Fitting a minibinder to a bacterial nucleoside diphosphate kinase regulator

This site on the nucleoside diphosphate kinase regulator of Pseudomonadota poses a problem of mixed chemistry. Leucines and prolines offer small nonpolar patches, but they lie among arginines, serines and a glutamate, so a binder has to cover the greasy surface without stranding the polar groups around it. Structures and outcomes alike are computed here, and nothing about binding has been measured.

The target sequence: MIDEFAKPDVAVPQSDHARLLRLAETLARRNPDLATQLFQELERAEILPDDTDRSIVRMGSTLDYETGNGDTRSVTLVFPSDENISLGQVSVLTPVGVALLGLSAGSQMDWHTRDGRTQRLKVTRIDSQPTPVSDPVMAGATASSSAQAN

The starting binder, a helical protein of 63 residues: MTLEEKFKEAIEYYKREGYSRDDMVDYLFGALAQLGYVKKFGSYEALNKYAEELYEEEMKKLQ

The predicted pose of the binder on its target:
């Protein structure tokens, strides 16, 4: 039943979309299955302006979600380089993180494990003020056009 | 906090939360790539090898 659901609509701010594509290209060098999942979500995503007020799971969002076994989790979803466990900021590079990306509150997303099991995730709440995503080229830091930035 | 300390705390968290080895190495690989380490190591293959070795070192420390 769950495996036959149409995937929910997803929406991603333009800057997140570009950065996530680069991350997916990088991840494909190690974990092509997860990278394919991320590419597929980004391909079908509605692209939003970065200043959107839409309530979606974006990079830096703090959200609550439920798993199929009834557990409730709260996370702040970030790029791997921005991870900070002390602040509850966890990397998007997991099957759960990829599945949550771009969802609205109340949306559900199914994920198939390699052994054929299905996991269901339901976003129950998204904070209205996402945690800022780190940008190492701030004032007081040197930006270089020749550097290979991620 | 140093990058090594950050990675150690992250691996402790992911292990406690039941994340797989592959999930944890994916994190290290992605983080290192975003921090520019592909250029330092010269290839994604070399970076992946380093990420796997770093994972194994951090897991030994947590025993």
């Amino acid at each position: 039943m769950i495996d036959e659901f149409a995937k929910p609509d997803v929406a991603v701010p333009q800057s997140d979309h570009a950065r996530l594509l680069r991350l997916a290209e990088t991840l494909a060098r190690r974990n092509p299955d997860l990278a394919t999942q991320l590419f597929q979500e980004l391909e079908r995503a509605e692209i939003l302006p970065d200043d959107t007020d839409r309530s979606i799971v974006r990079m830096g969002s703090t959200l609550d979600y439920e798993t199929g076994n009834g557990d409730t989790r709260s996370v702040t979803l970030v790029f791997p380089s921005d991870e900070n466990i002390s602040l509850g900021q966890v990397s998007v590079l997991t099957p759960v993180g990829v599945a949550l990306l771009g969802l609205s509150a109340g949306s559900q997303m199914d994920w198939h494990t390699r052994d054929g099991r299905t996991q269901r995730l339901k976003v129950t709440r998204i904070d209205s003020q996402p945690t800022p995503v780190s940008d190492p080229v701030m004032a007081g830091a040197t930006a270089s056009s020749s550097a290979q930035a991620n | 906090m140093t990058l090594e300390e950050k990675f150690k705390e992250a691996i402790e968290y992911y292990k406690r939360e039941g994340y797989s080895r592959d999930d944890m190495v994916d994190y290290l690989f992605g983080a290192l790539a975003q921090l520019g380490y592909v250029k330092k190591f010269g290839s994604y293959e070399a970076l992946n090898k380093y990420a796997e070795e770093l994972y194994e070192e951090e897991m030994k420390k947590l025993q």

The binder meets the site mainly through its first two helices, with some help from the fourth. A script picks the mutations, always in the binder, and each mutant is built on and compared with the baseline, the best design so far.

The first mutant is D22E/A31F/Q34E/N48S. D22 forms a salt bridge with target R30, and N48 hydrogen-bonds to the same arginine. A31 rests on target P80, while Q34 lies against target L23, F79 and P80 and hydrogen-bonds to target S81. The result is a large predicted loss. E34 finds a salt bridge to target R19 and S48 keeps its hydrogen bond, but E22 leaves target R30 for R114. F31 spreads over target P80 and S81, and binder Y27 loses that proline. The broken bridge and crowding by the new ring are both plausible causes.

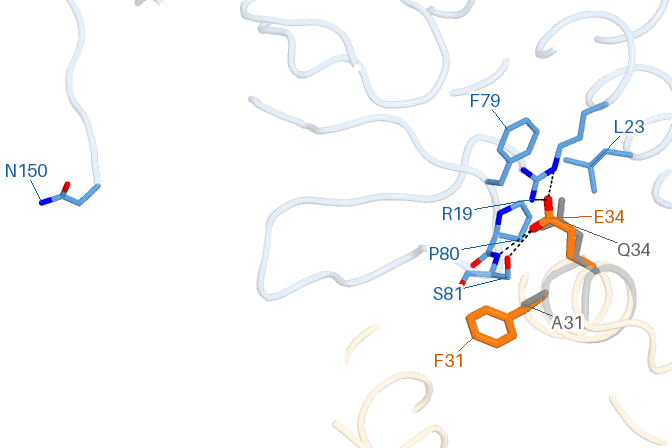
Q34E and A31F near target R19, P80 and S81, with old side chains in gray, new ones in orange and target residues in blue. Each close-up shows one of several predicted models, with close polar atoms joined by dashes; the text counts only contacts that most of the models share.

Next comes K6H/Y14E/D26W. K6 hydrogen-bonds to the backbone of target S81 and E83, and Y14 touches target V90 and bonds to the backbone of S91. D26 lies against target L27, pairs with R30 and hydrogen-bonds to N31. By the model, this mutant is far less likely to bind. It cannot be placed reliably on the target, so there are no new contacts to read, though a tryptophan could hardly repeat the aspartate's polar interactions.

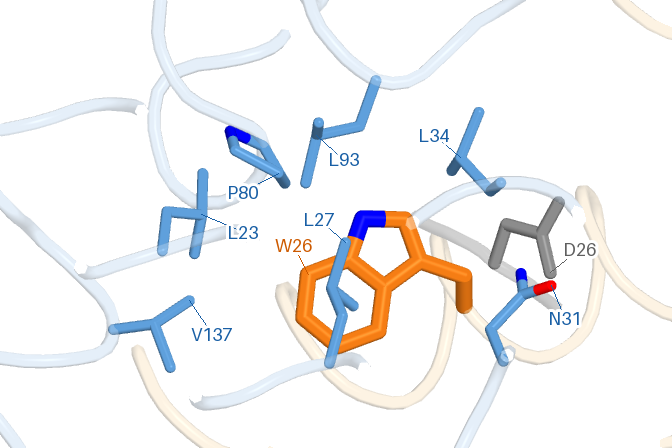
D26W with target L27, N31, L34 and L93.

A31S/Q34E/M59I revisits the binder residues facing target P80 and S81, along with a methionine that makes no lasting contact. The prediction is essentially unchanged, and the baseline stays. S31 adds a hydrogen bond to the backbone of target P80, and E34 keeps the glutamine's contacts while bridging to target R19. These polar gains may only repay the cost of stripping water from the groups involved.

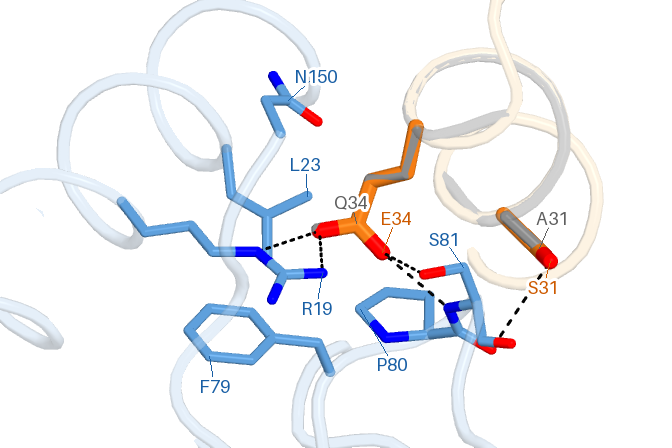
Q34E and A31S with target R19, F79, P80 and S81.

D23N/G30A/A31S/Q34E combines the same changes at 31 and 34 with two more on the second helix. D23 only grazes target L93 and P95, and G30 only grazes target P80 and L93. This mutant outperforms the baseline in silico, and its mutations are carried forward. N23 and binder Y19 now lean on target P95, and A30 on target P80, while E34 holds target S81 without the R19 bridge. Since A31S and Q34E were part of a neutral mutant, D23N and G30A are the likelier contributors. An amide is easier to bury than a carboxylate, and alanine both fills space and favors a helix.

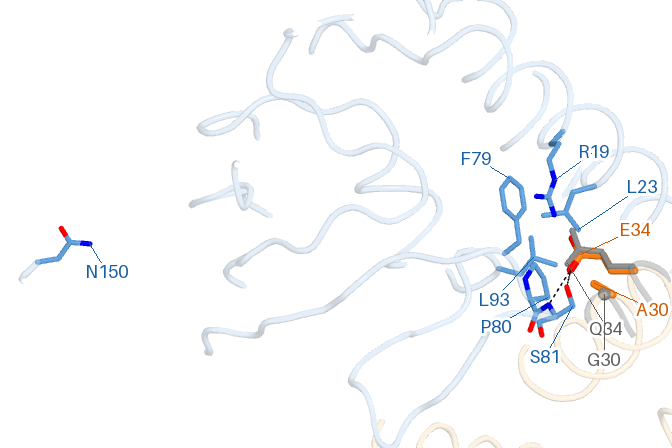
Q34E and G30A with target R19, P80, S81 and L93.

In I11A/E58L, neither original residue has a persistent contact with the target. The pair is expected to enhance affinity and joins the baseline. The new residues also stay clear of the interface. Elsewhere, binder R21 is no longer close to the like-charged target R30, binder E9 gains a hydrogen bond to the backbone of target S86, and binder Y27 lets go of target S91. The helices may settle a little differently, but the contacts offer no direct explanation.

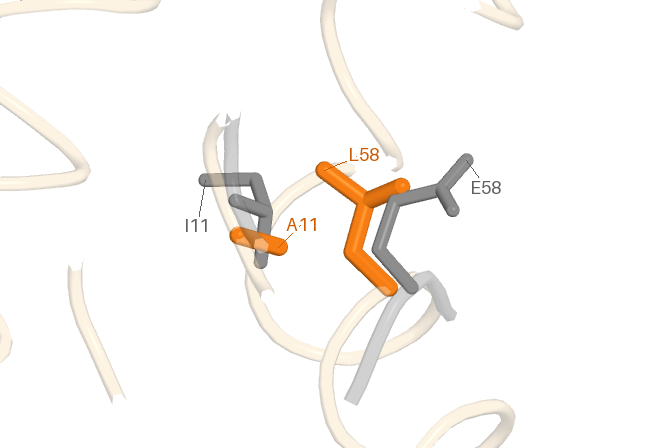
I11A and E58L, with no target residue near enough to draw.

A10P/Y19W/S20A/A33E changes Y19, a loop residue that covers target T94 and P95, and three marginal positions: A10 near target E83 and I85, S20 near target R114, and A33 near target T26. The combination is computed to be strongly unfavorable. P10 and E33 both make firmer contact and W19 extends to target L93, although binder N23 loses target P95. I suspect the proline, which cannot donate a backbone hydrogen bond within the first helix, but the larger ring in the loop could also interfere.

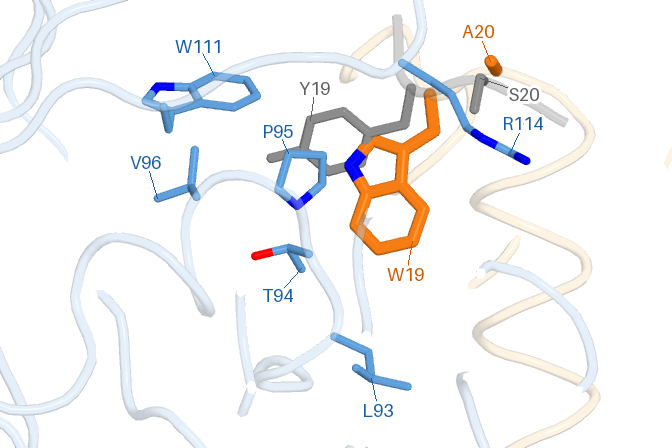
Y19W and S20A with target L93, T94, P95 and R114.

E9S/D26V replaces two acids, E9 hydrogen-bonded to target S86 and D26 engaged with target L27, R30 and N31. It underperforms badly in silico. S9 hardly reaches the target, and V26 retains only a contact with target N31. Binder V25 and E52 lose target R30 as well. That wider loss suggests that D26 helps position the arginine for its other partners, which a nonpolar valine could not do.

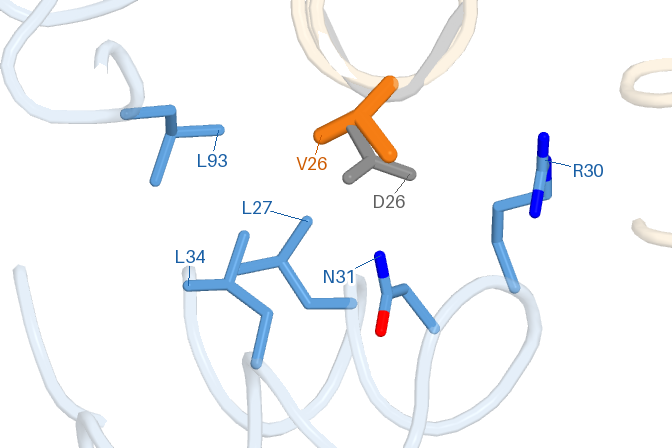
D26V with target L27, R30 and N31.

Y13L/Y19D/Y27R/Y44W exchanges four tyrosines. On the target, Y13 contacts I85 and V90, Y19 contacts T94 and P95, Y27 contacts P80 and E83, and Y44 contacts R29. Predicted affinity falls sharply. R27 makes a salt bridge to target E83 and W44 adds target T26, but R27 gives up target P80, L13 loses target V90, and D19 disengages. An exposed ion pair is probably poor compensation for so much aromatic packing.

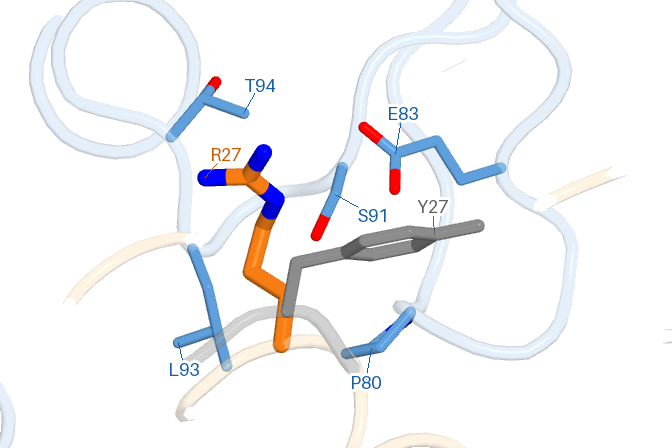
Y27R with target P80, E83, L93 and T94.

F7R/R21K/L28F/E57K involves only residues without a stable target contact. The model makes this mutant much less likely to bind. The replacements make no lasting contact either, yet binder E17 loses its salt bridge to target R73, N23 loses target P95, and Y27 slides from target P80 toward L93 and T94. The effect looks indirect. If F7 belongs to the binder's core, an arginine there could disturb the helices that present these residues.

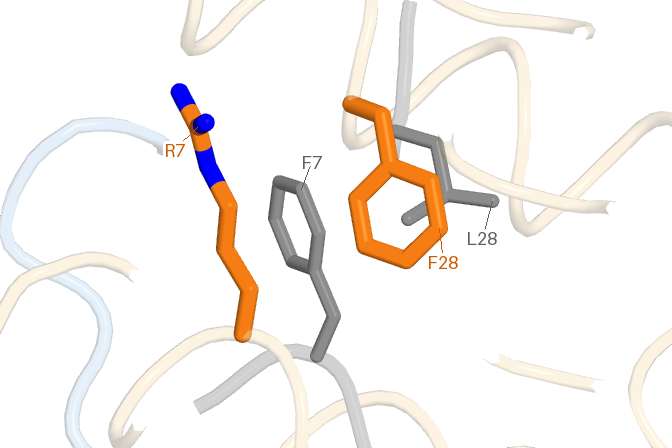
F7R and L28F, with no target residue close enough to show.

In E9R/N23E/V25T/S31T, the original residues touch target S86, P95, R30 and P80, respectively. A large predicted loss follows. R9 and E23 only brush their old partners, T25 stays on target R30, and T31 adds a hydrogen bond to the backbone of target P80. Binder E17 and Y14 lose target R73 and T94. Returning a negative charge to position 23, beside a nonpolar proline, may be costly, though the charge reversal at position 9 could matter too.

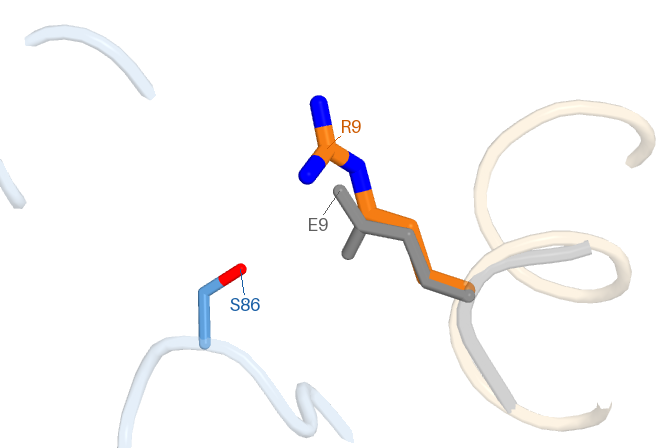
E9R with target S86, the old binder laid onto the new pose.

E9D/M24L/L28F shortens the acid that hydrogen-bonds to target S86 and alters two second-helix residues that do not engage the target. This is computed to be favorable, and all three mutations enter the baseline. D9 gives up the hydrogen bonds, so they seem dispensable, and binder K6 picks up target N84. L24 and F28 remain off the interface. Better packing within the binder is a possible reason, but the contacts cannot establish it. L28F also appeared in a much poorer mutant, so its value cannot be read apart from its companions.

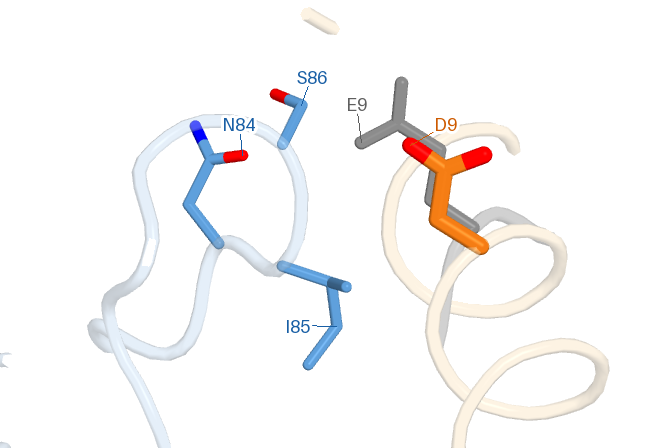
E9D with target N84, I85 and S86.

K6R/Y14E/F29L/L35I acts on both main helices. In this baseline K6 touches target N84, Y14 hydrogen-bonds to target E83 and touches T94, F29 lies across target T26, R29 and R30, and L35 meets target S81. These mutations are expected to reduce affinity greatly, and no dependable binding arrangement emerges. Both mutants carrying Y14E have now behaved this way. An acid next to target E83 would be repelled, which makes it a reasonable suspect, although it is never tested alone.

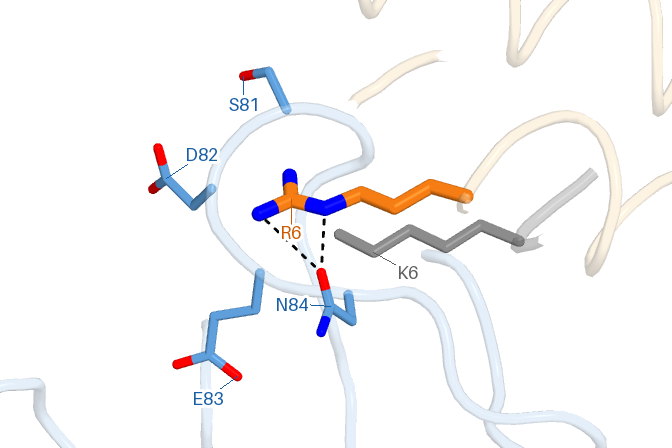
K6R with target S81, D82, E83 and N84.

Y19V/L35Q/Y44Q replaces the side chains covering target T94 and P95, S81, and R29, in that order. The mutant falls far below the baseline in silico. V19 no longer holds on to the target, and both glutamines make only glancing contact. Binder F29 also loses target R29. The simplest reading is that several separate patches lose their cover at once.

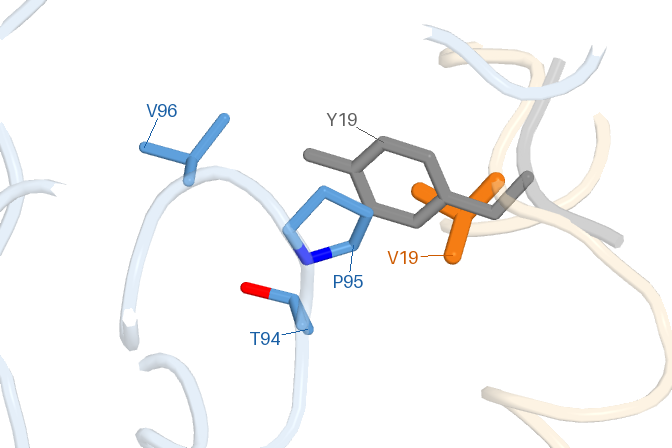
Y19V with target T94, P95 and V96.

D26E/E34R changes two acids on the second helix. D26 binds target R30 and N31, while E34, in this baseline, bridges to target R19 and hydrogen-bonds to S81. The predicted loss is large, and the binder sits differently. E26 preserves its salt bridge and hydrogen bond, but binder D22 loses target R30. R34 abandons target R19 and the bonds to S81, reaching toward target S134 and V137. Repulsion between arginines may drive the move, and the extra length at position 26 may contribute.

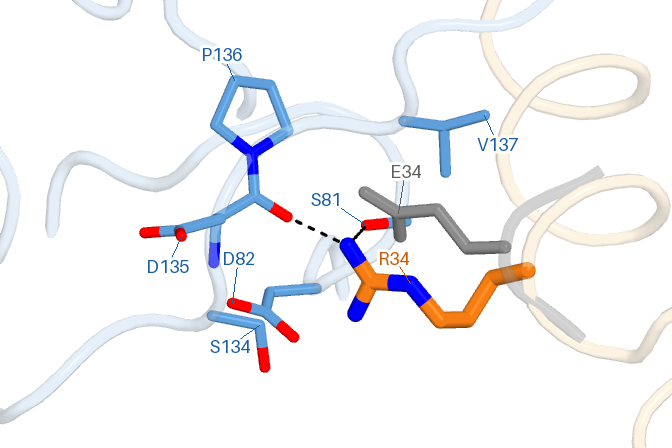
E34R with target S81, S134 and V137, the old binder laid onto the new pose.

Y13P/E17W alters the first helix, where Y13 covers target I85 and V90 and E17 pairs with target R73. By the model, the mutant is less likely to bind. Both new residues touch target I85, but the V90 contact and the salt bridge are gone. Those losses, perhaps with some distortion of the helix by proline, would account for the decline.

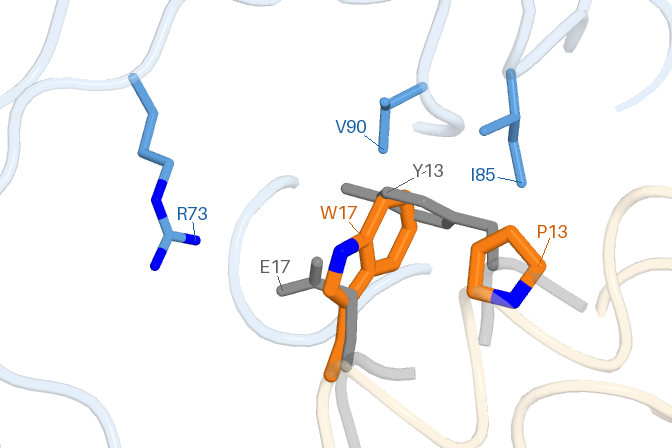
Y13P and E17W with target R73, I85 and V90.

In E17P/V25L/A33L/E52F, the original E17 and E52 form salt bridges with target R73 and R30, V25 touches target R30, and A33 skims target T26. The set is computed to be highly unfavorable, and the binder's position becomes too uncertain to interpret. Removing both acids, adding bulk and placing a proline in a helix could each be responsible.

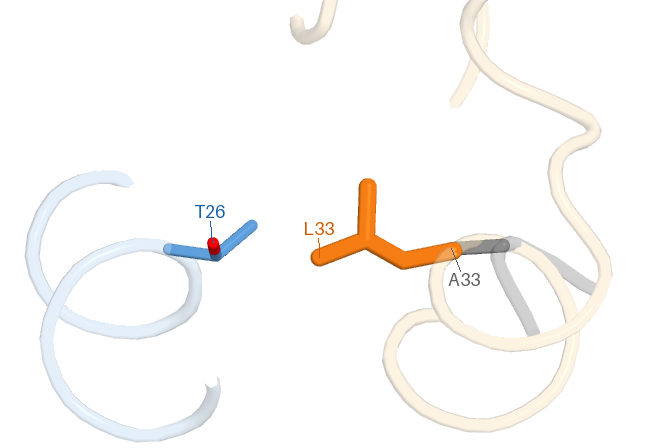
A33L with target T26.

Y19L/E34F puts hydrocarbon side chains in place of the tyrosine on target T94 and P95 and the glutamate bound to target R19 and S81. A steep drop in affinity is predicted. L19 keeps only target P95. F34 touches target F79 and S81 but can make neither the salt bridge nor the hydrogen bonds, which suggests that this spot needs a polar partner despite the nearby aromatic ring.

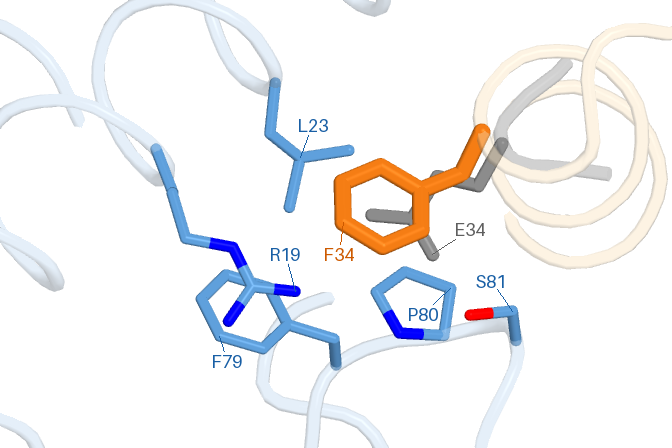
E34F with target R19, F79, P80 and S81.

Y19L/Y27N/A30Y again changes the loop tyrosine on target T94 and P95, together with Y27 and A30, which share target P80. It underperforms by a wide margin in silico. Y30 makes extensive contacts, including target L23, T26, L27 and L93, and N27 hydrogen-bonds to target S91 and L93. However, the binder is displaced, and its D22 and V25 lose target R30 while N23 loses target P95. The tyrosine probably acts as a wedge where there is room for little more than a methyl group.

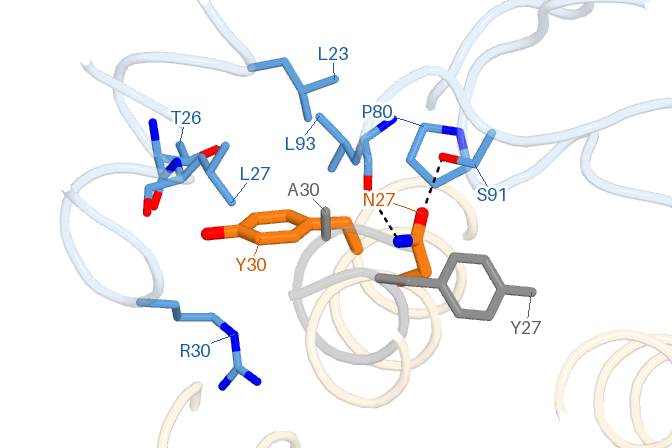
A30Y and Y27N with target L23, T26, L27, P80, S91 and L93.

F29Y/L58F adds a hydroxyl to the ring lying on target T26, R29 and R30, and enlarges a residue away from the interface. There is no appreciable predicted change, so neither mutation is kept. Y29 hydrogen-bonds to the backbone of target T26 but loses target R29, which may be an even trade.

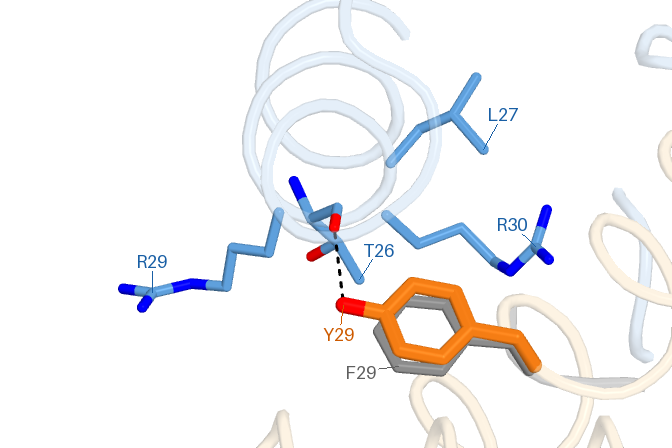
F29Y with target T26, L27, R29 and R30.

The best design overall is therefore the baseline reached with E9D/M24L/L28F, which also carries D23N/G30A/A31S/Q34E and I11A/E58L. It far outperforms the starting binder in silico, and its interface is modelled with confidence.

The final sequence: MTLEEKFKDAAEYYKREGYSRDNLVDYFFASLAELGYVKKFGSYEALNKYAEELYEELMKKLQ

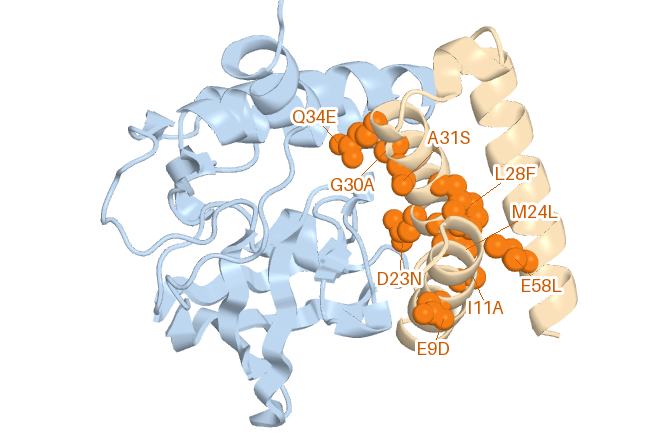
The final complex, with the target in pale blue, the binder in pale orange and the side chains that differ from the start as orange spheres.

The predictions favor a binder that surrounds target R30, with acids at binder positions 22, 26 and 52, a hydrogen-bonding residue at 48, and V25 and an aromatic ring at 29 alongside. Aspartate is the best-supported choice at 22 and 26. Position 34 suits glutamate or glutamine for bonding to target S81, with glutamate also able to reach target R19, and E17 supplies a partner for target R73. Around target P80, the preference is for small residues at binder 30 and 31 beside Y27. A neutral N23 and the Y19 ring cover target P95, while binder Y13, Y14 and Y44 complete the rim.

The changes to avoid, by the model, are bulky residues at 30 or 31, a basic or purely nonpolar residue at 34, an acid at 14, prolines in the first helix, and removal of the acids facing target arginines. Because the mutations always come in groups, these are inferences from patterns. The predictions also reward some changes away from the interface, and they do not reliably reward an added contact, particularly when it comes at the expense of established ones.